# Mutating an antibody Fv against a Costars domain protein

The target is a eukaryotic Costars domain-containing protein: MDIDHEISLLVACLKRIAEPGPDGKLQTTFGKIFTDEILEQQLESLVGTMKAAKKRGIISFEGQMLLQGAHDHVVVTLLKDE

The starting Fv, with heavy (HC) and light (LC) chains each numbered sequentially: VH: QVQLVQSGAEVKKPGSSVKVSCKASGYTLNNDVIHWVRQAPGQGLEWMGWIIPLYDLTQYNEKFKGRVTITADKSTSTAYMELSSLRSEDTAVYYCARETGRGIYWGQGTTVTVSS VL: DIQMTQSPSSLSASVGDRVTITCKASQNISSYYAWYQQKPGKAPKSLISSSGTLQSGVPSRFSGSGSGTDFTLTISSLQPEDFATYFCQQNYNDPWTFGQGTKVEIK

In silico complex, binder last:
């Protein structure tokens, strides 16, 4: 699977489920991304794709670990549309 | 149910390299990030880096930059850590650890001894 | 790098005792911490993940609390199998860093 394609699927999910935050950029939470049924069927690795997108500056989120339950509230922001 | 099984203990000379394997058994490496952490005798744990096997994407602890290479073979569900230019202070137990969206799971460890 | 400082470095306790281990981060790490148990010759075992979440299969006598810089692992009633070394860890920033460990010995 192409990393660029996986990231594009994540970005499409964010455009579908996120809402503008205080700075006007789209925001949602890890819990909402994790439970999205469309994205679950599209991606091979959600956490891996999110860490890759963060490393590329496409999204931001606090911390270096994403665990269901513990980090459901963690805000995920779309930084650039690629 | 998924287990991480690491390669056996190694004895190496200074200046050589070691490559430790970490095989996930039972299931594929979906939603995984593989970390490498070492522990010198009588000391704490030291993070070396991670790989996302799906993308062959790595991040390293700057302390090991230039000496560590982390790779993965998705078809065999195996991750590898190679440490070059070995020194006596590299004597440690080397662990792999799986970060999933549901928890963190550790391999049994691989003892690497560096002695002349 | 974020330093993690554990206290105490060792302790002795009896079966049934309440045991408390503390960890202090050199900067605010929000709730991005973990606690591990390690027995001699064995790999670390994850006990507590961020925000005090118990790893599956960990007995409920273990609990984690704290946010910011000060974190606590509590064993409410010490059992013979809890004789081990315990490490805290931050996963707020790379590199991950660990406390130096707390050895729990049974009297």
């Amino acid at each position: 699977m192409d990393i660029d394609h996986e990231i594009s699927l994540l970005v499409a999910c964010l455009k579908r489920i996120a809402e503008p935050g205080p700075d006007g950029k789209l925001q949602t939470t890890f819990g909402k991304i994790f439970t999205d049924e469309i994205l679950e069927q599209q991606l091979e690795s959600l956490v891996g794709t999110m860490k890759a997108a963060k490393k590329r500056g496409i999204i931001s989120f606090e911390g270096q670990m994403l665990l269901q339950g513990a980090h459901d509230h963690v805000v995920v922001t779309l930084l650039k549309d690629e | 149910q998924v287990q991480l099984v690491q390669s056996g203990a190694e004895v190496k000379k200074p200046g050589s390299s070691v490559k430790v394997s970490c095989k996930a058994s039972g299931y594929t490496l979906n939603n995984d990030v593989i970390h490498w952490v070492r522990q010198a005798p009588g000391q704490g744990l030291e993070w070396m880096g991670w790989i996302i096997p799906l993308y062959d994407l790595t991040q390293y602890n700057e302390k090991f930059k230039g000496r560590v290479t982390i790779t993965a073979d998705k078809s065999t569900s195996t991750a590898y850590m190679e440490l070059s230019s070995l020194r006596s202070e590299d004597t440690a137990v080397y662990y792999c650890a799986r970060e999933t969206g549901r928890g963190i799971y550790w391999g049994q460890g691989t003892t690497v001894t560096v002695s002349s | 790098d974020i330093q993690m400082t554990q206290s105490p470095s060792s302790l002795s306790a009896s079966v049934g005792d309440r045991v408390t281990i503390t960890c202090k981060a050199s900067q605010n790490i929000s709730s991005y911490y973990a606690w591990y148990q390690q027995k001699p010759g064995k790999a670390p075992k994850s006990l507590i993940s961020s925000s005090g979440t118990l790893q599956s299969g960990v007995p409920s006598r273990f609990s984690g609390s704290g946010s910011g810089t000060d974190f606590t692992l509590t064993i409410s009633s010490l059992q013979p199998e809890d004789f081990a070394t315990y490490f805290c860890q931050q996963n707020y920033n790379d590199p991950w860093t660990f406390g130096q460990g707390t050895k729990v010995e049974i009297k």

All structures and mutation effects here are computed predictions, not measurements.

## Round 1

The mutations are HC p.Ile52Trp + HC p.Glu99Arg + LC p.Ser49Arg. HC Ile52 rests against target Gly48, HC Glu99 forms a salt bridge with target Lys51, and LC Ser49 grazes target Leu67 and Ala70.

Predicted effect on the binder's hold: far looser. No reliable pose emerges. Crowding or repulsion from target Lys51 could be responsible, but no mutation can be singled out. The starting Fv remains the working design.

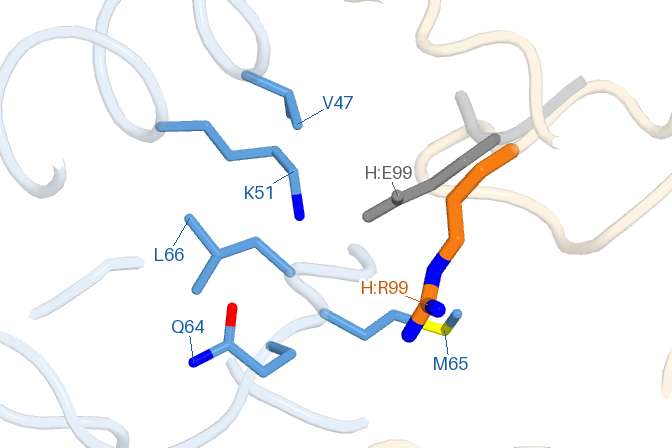
HC p.Glu99Arg, overlaid on the earlier pose near target Lys51 and Met65, with the old side chain gray, the new one orange and target residues blue. Dashes in these pictures mark polar contacts in a single prediction; the description keeps to bonds found in a majority of the models.

## Round 2

Next comes HC p.Asn31Asp + LC p.Asn91Leu + LC p.Tyr92Phe. HC Asn31 brushes target Glu44 and Ser45. LC Asn91 contacts target Met65 and hydrogen-bonds to Gln64, backbone to backbone, while LC Tyr92 hydrogen-bonds to target Glu62.

The variant is predicted to be roughly affinity-preserving and is not kept. HC Asp31 stays peripheral, and LC Leu91 retains the backbone bond, which needs no particular side chain. LC Phe92 cannot bond to target Glu62, but LC Ser30 now does, perhaps compensating.

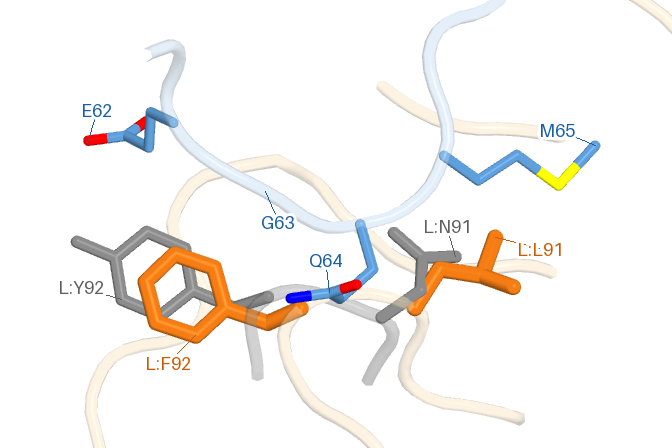
LC p.Tyr92Phe + LC p.Asn91Leu beside target Glu62, Gly63, Gln64 and Met65.

## Round 3

HC p.Arg102Lys replaces a CDR-H3 arginine that leans on target Phe34 and hydrogen-bonds to Gln68.

The modeled complex suggests essentially unchanged binding, so the arginine stays. Lysine only skims those residues, implying that these contacts contribute little.

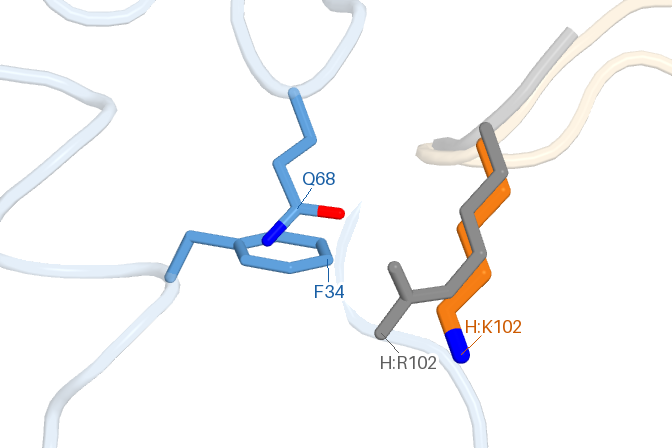
HC p.Arg102Lys with target Phe34 and Gln68.

## Round 4

HC p.Glu99Gln + LC p.Tyr92Asn alters the partners of target Lys51 and Glu62, respectively.

Make this pair, and predicted binding stays put; neither is kept. HC Gln99 trades the salt bridge for contact with target Met65, and LC Asn92 has only glancing contacts. Either both old interactions are dispensable or the effects offset.

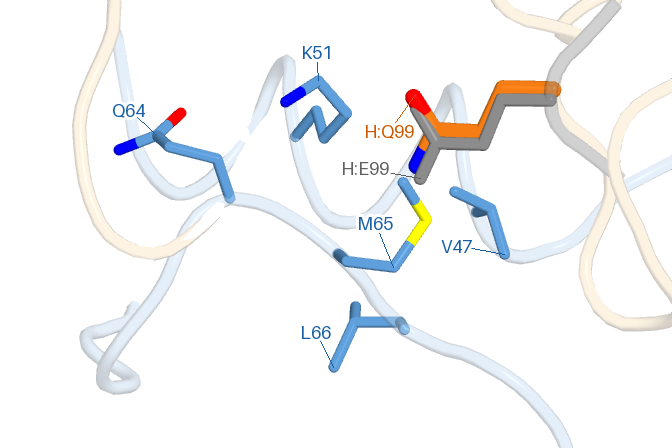
HC p.Glu99Gln near target Val47, Lys51 and Met65.

## Round 5

HC p.Val33His changes a small CDR-H1 side chain lying against target Lys51.

Predicted effect on the hold: looser, so valine stays. Histidine adds a hydrogen bond to that lysine, but HC Arg102 loses contact with target Phe34, and LC Trp96 with target Met65. The larger ring may nudge the interface out of place.

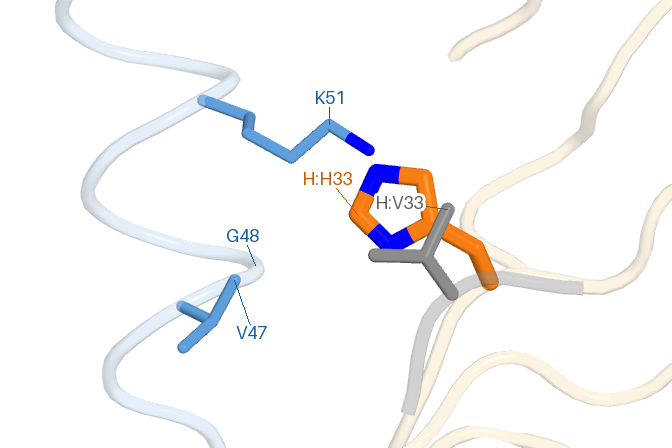
HC p.Val33His with target Val47, Gly48 and Lys51.

## Round 6

LC p.Ser49Val alters the framework serine just within reach of target Leu67 and Ala70.

The variant is predicted to be about affinity-neutral and is set aside. Valine makes a hydrophobic contact with target Leu67, but the salt bridge from HC Glu99 to target Lys51 disappears, possibly canceling a gain.

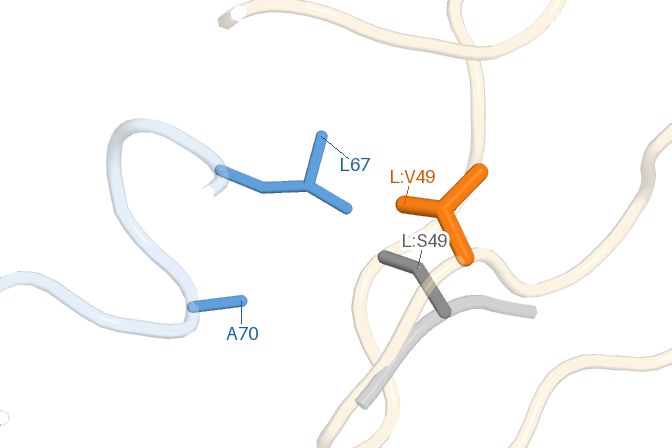
LC p.Ser49Val beside target Leu67 and Ala70.

## Round 7

This round tries HC p.Asn31Trp + HC p.Asp32His + HC p.Ile52Asn. The first two original residues lightly touch target Ser45, with HC Asn31 also near Glu44; the isoleucine covers target Gly48.

Modeling suggests much weaker binding, and all three are dropped. Without a trustworthy pose, contacts cannot explain why. Added CDR-H1 bulk and a polar replacement for isoleucine are both plausible causes.

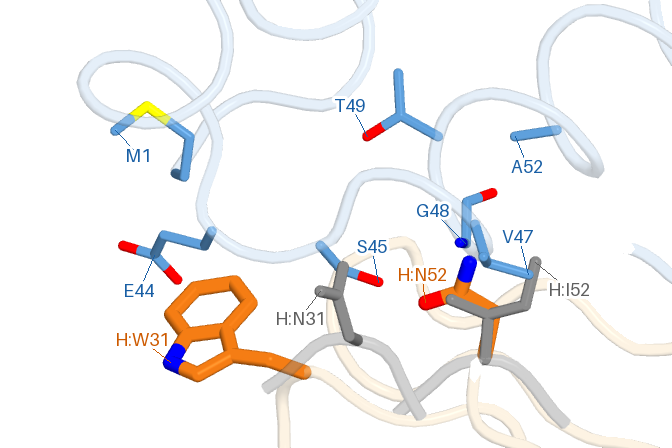
HC p.Asn31Trp + HC p.Ile52Asn, overlaid on the earlier pose near target Glu44, Ser45 and Gly48.

## Round 8

HC p.Ile52Glu changes only the CDR-H2 residue over target Gly48.

With this mutation, predicted binding goes down, so isoleucine stays. Glutamate keeps the contact and adds a hydrogen bond to target Ser45. Glycine leaves the helix surface exposed, and covering it with a charge probably costs more in lost hydration than that bond repays.

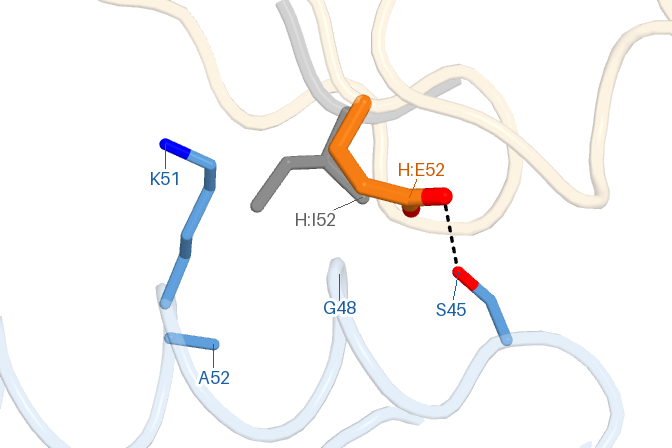
HC p.Ile52Glu with target Ser45, Gly48, Lys51 and Ala52.

## Round 9

HC p.Glu99Asp shortens the acid paired with target Lys51.

Predicted effect on the hold: looser, and glutamate stays. Aspartate contacts target Met65 but misses the salt bridge. Glutamine also missed it in round 4, with no net penalty alongside another mutation, so the trouble may be a short side chain leaving an unpaired charge in the interface.

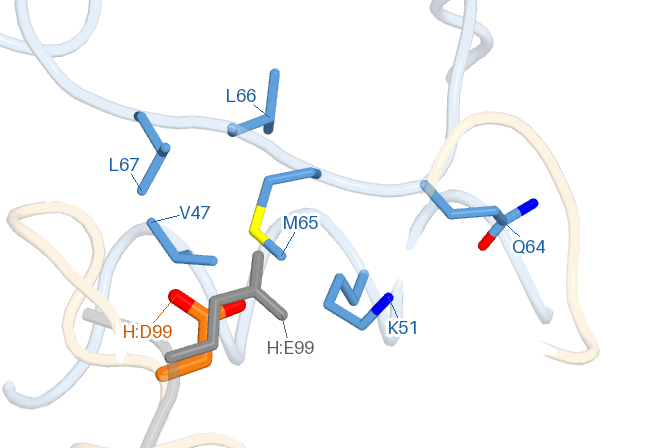
HC p.Glu99Asp near target Lys51, Met65 and Leu66.

## Round 10

The mutations are HC p.Ile52Leu + LC p.Tyr32Lys + LC p.Tyr92Trp. HC Ile52 covers target Gly48. LC Tyr32 spans target Glu62, Gly63 and His71, bonding to the Glu62 backbone, and LC Tyr92 also bonds to that glutamate.

The variant is predicted to be affinity-lowering and is discarded. HC Leu52 extends to target Lys51 and Ala52, but both new LC residues contact only target Glu62, without hydrogen bonds. Losing the broad ring at LC 32 is a plausible cause, though it is not isolated.

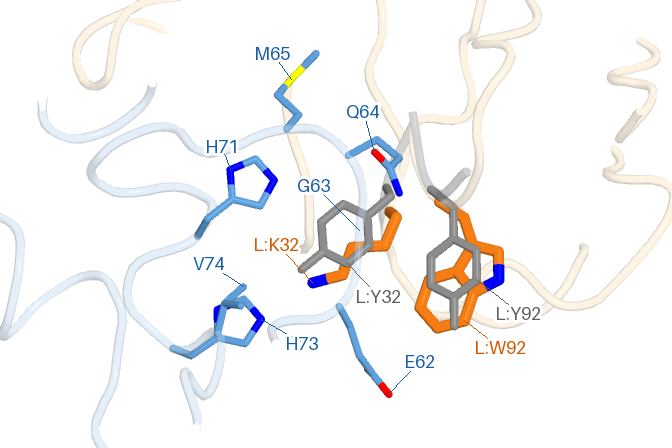
LC p.Tyr32Lys + LC p.Tyr92Trp near target Glu62, Gly63 and His71.

## Round 11

In HC p.Gly101Pro + LC p.Trp96Phe, the original glycine bonds to target Gln68, backbone to backbone, and the tryptophan sits against target Met65.

The model suggests little change in binding, and the working design stands. Proline keeps the bond, presumably through its carbonyl since it has no amide hydrogen, and phenylalanine shifts to target Gln64. HC Arg102 loses its contacts, again appearing dispensable.

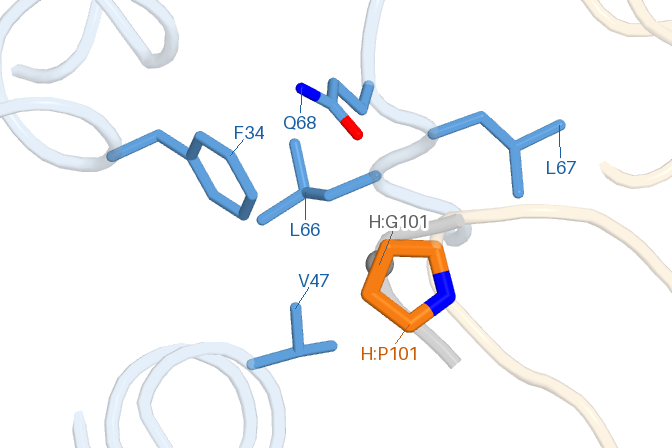
HC p.Gly101Pro near target Leu66, Leu67 and Gln68.

## Round 12

LC p.Tyr92Thr replaces the CDR-L3 ring that touches and hydrogen-bonds to target Glu62.

Make this mutation, and predicted binding goes up, giving a new working design. Threonine only brushes target Gly63 and Gln64. However, HC Glu99 gains a bond to the target Leu66 backbone, HC Ile104 reaches target Leu67, and LC Tyr32 switches from the backbone of target Glu62 to its side chain. The benefit seems indirect.

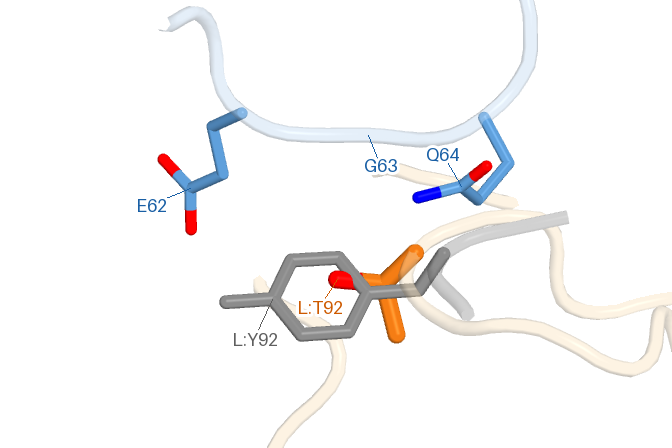
LC p.Tyr92Thr with target Glu62, Gly63 and Gln64.

## Round 13

LC p.Ser30Arg + LC p.Tyr32Trp changes CDR-L1. The serine has no stable target contact, while the tyrosine bonds to target Glu62 and lies across Gly63 and His71.

Predicted effect on the hold: tighter, and both are carried forward. Arginine forms a salt bridge with target Glu62, and tryptophan extends the covered patch to Val74. Charge pairing and a wider ring could each help.

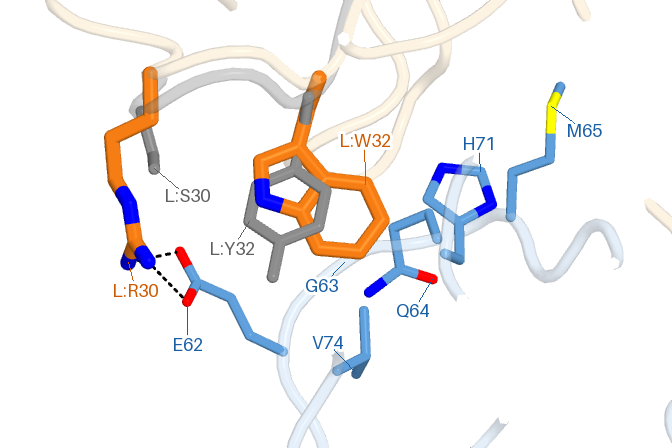
LC p.Tyr32Trp + LC p.Ser30Arg near target Glu62, His71 and Val74.

## Round 14

Next is HC p.Asn30Thr + HC p.Ile104Phe + LC p.Thr92Tyr. HC Asn30 hydrogen-bonds to target Glu44, HC Ile104 contacts target Met65 and Leu67, and LC Thr92 skims target Gly63 and Gln64.

The variant is predicted to be affinity-enhancing and becomes the working design. HC Thr30 keeps the bond, HC Phe104 meets target Met65, and the restored LC Tyr92 rests against target Glu62. Aromatic rings often pair well with methionine, but the credit cannot be divided. Tyrosine may also fit differently beside the altered CDR-L1.

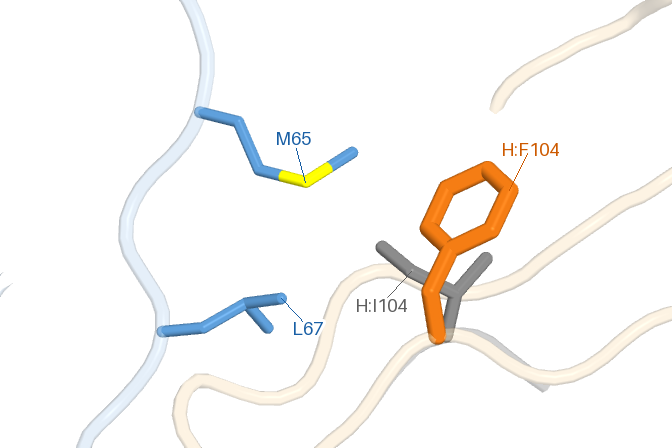
HC p.Ile104Phe with target Met65 and Leu67.

## Round 15

HC p.Gly103Arg + LC p.Tyr92Asp replaces a glycine grazing target Leu67 and the tyrosine against target Glu62.

The modeled complex suggests looser binding, so neither is kept. Both new residues make only faint contact. LC Trp32 loses a hydrogen bond to target Glu62, and HC Arg102 loses its bond to target Gln68. The aspartate may repel Glu62, or the new arginine may strain CDR-H3.

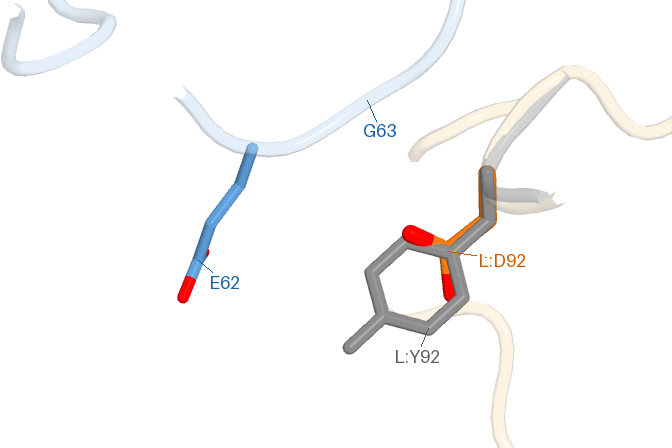
LC p.Tyr92Asp beside target Glu62 and Gly63.

## Round 16

LC p.Arg30Thr replaces the arginine salt-bridged to target Glu62.

With this mutation, predicted binding stays about level, and the working design is retained. Threonine scarcely reaches the glutamate, while HC Tyr55 gains a bond to target Glu6. The bridge looks optional, hinting that LC Trp32 mattered more in round 13.

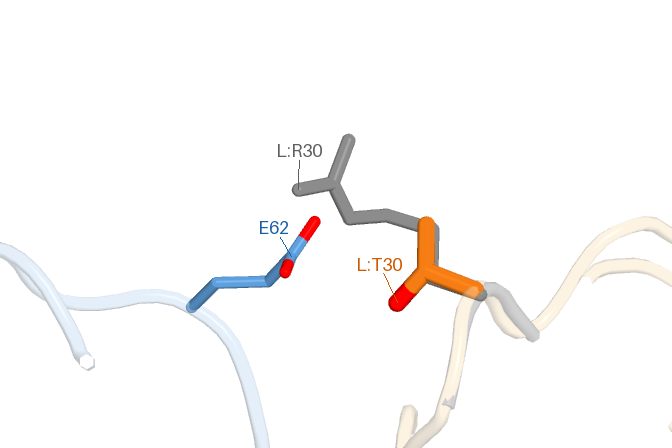
LC p.Arg30Thr with target Glu62.

## What this target wants

The best design comes from round 14 and is predicted to bind far better than the start. Its net mutations are HC p.Asn30Thr + HC p.Ile104Phe + LC p.Ser30Arg + LC p.Tyr32Trp.

Its sequence: VH: QVQLVQSGAEVKKPGSSVKVSCKASGYTLTNDVIHWVRQAPGQGLEWMGWIIPLYDLTQYNEKFKGRVTITADKSTSTAYMELSSLRSEDTAVYYCARETGRGFYWGQGTTVTVSS VL: DIQMTQSPSSLSASVGDRVTITCKASQNIRSWYAWYQQKPGKAPKSLISSSGTLQSGVPSRFSGSGSGTDFTLTISSLQPEDFATYFCQQNYNDPWTFGQGTKVEIK

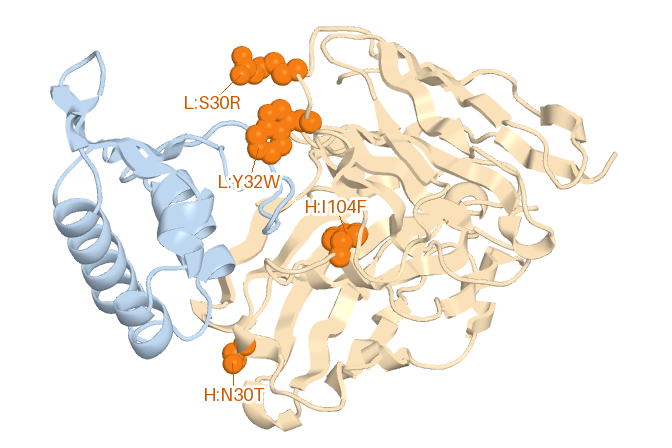
The final complex, with the target pale blue, the binder pale orange and side chains that differ from the start as orange spheres.

Along the target helix bearing Gly48 and Lys51, the predictions favor compact hydrophobic residues, HC Val33 and Ile52, with HC Glu99 long enough to reach the lysine. HC Tyr55, Leu57 and Gln59 also contact this helix, though none was varied.

On the target loop from Glu62 to Val74, they favor a broad aromatic at LC 32, with HC Phe104 and LC Trp96 against target Met65. Backbone bonds from LC 91 and HC 101 survive side-chain swaps. LC 30 and HC 102 are forgiving, and the preference at LC 92 seems to depend on its neighbors.

The predictions argue against histidine at HC 33, glutamate at HC 52 and aspartate at HC 99. More tentatively, they disfavor arginine at HC 99, lysine at LC 32 and an acid at LC 92. Here, fit appears to matter more than an extra hydrogen bond.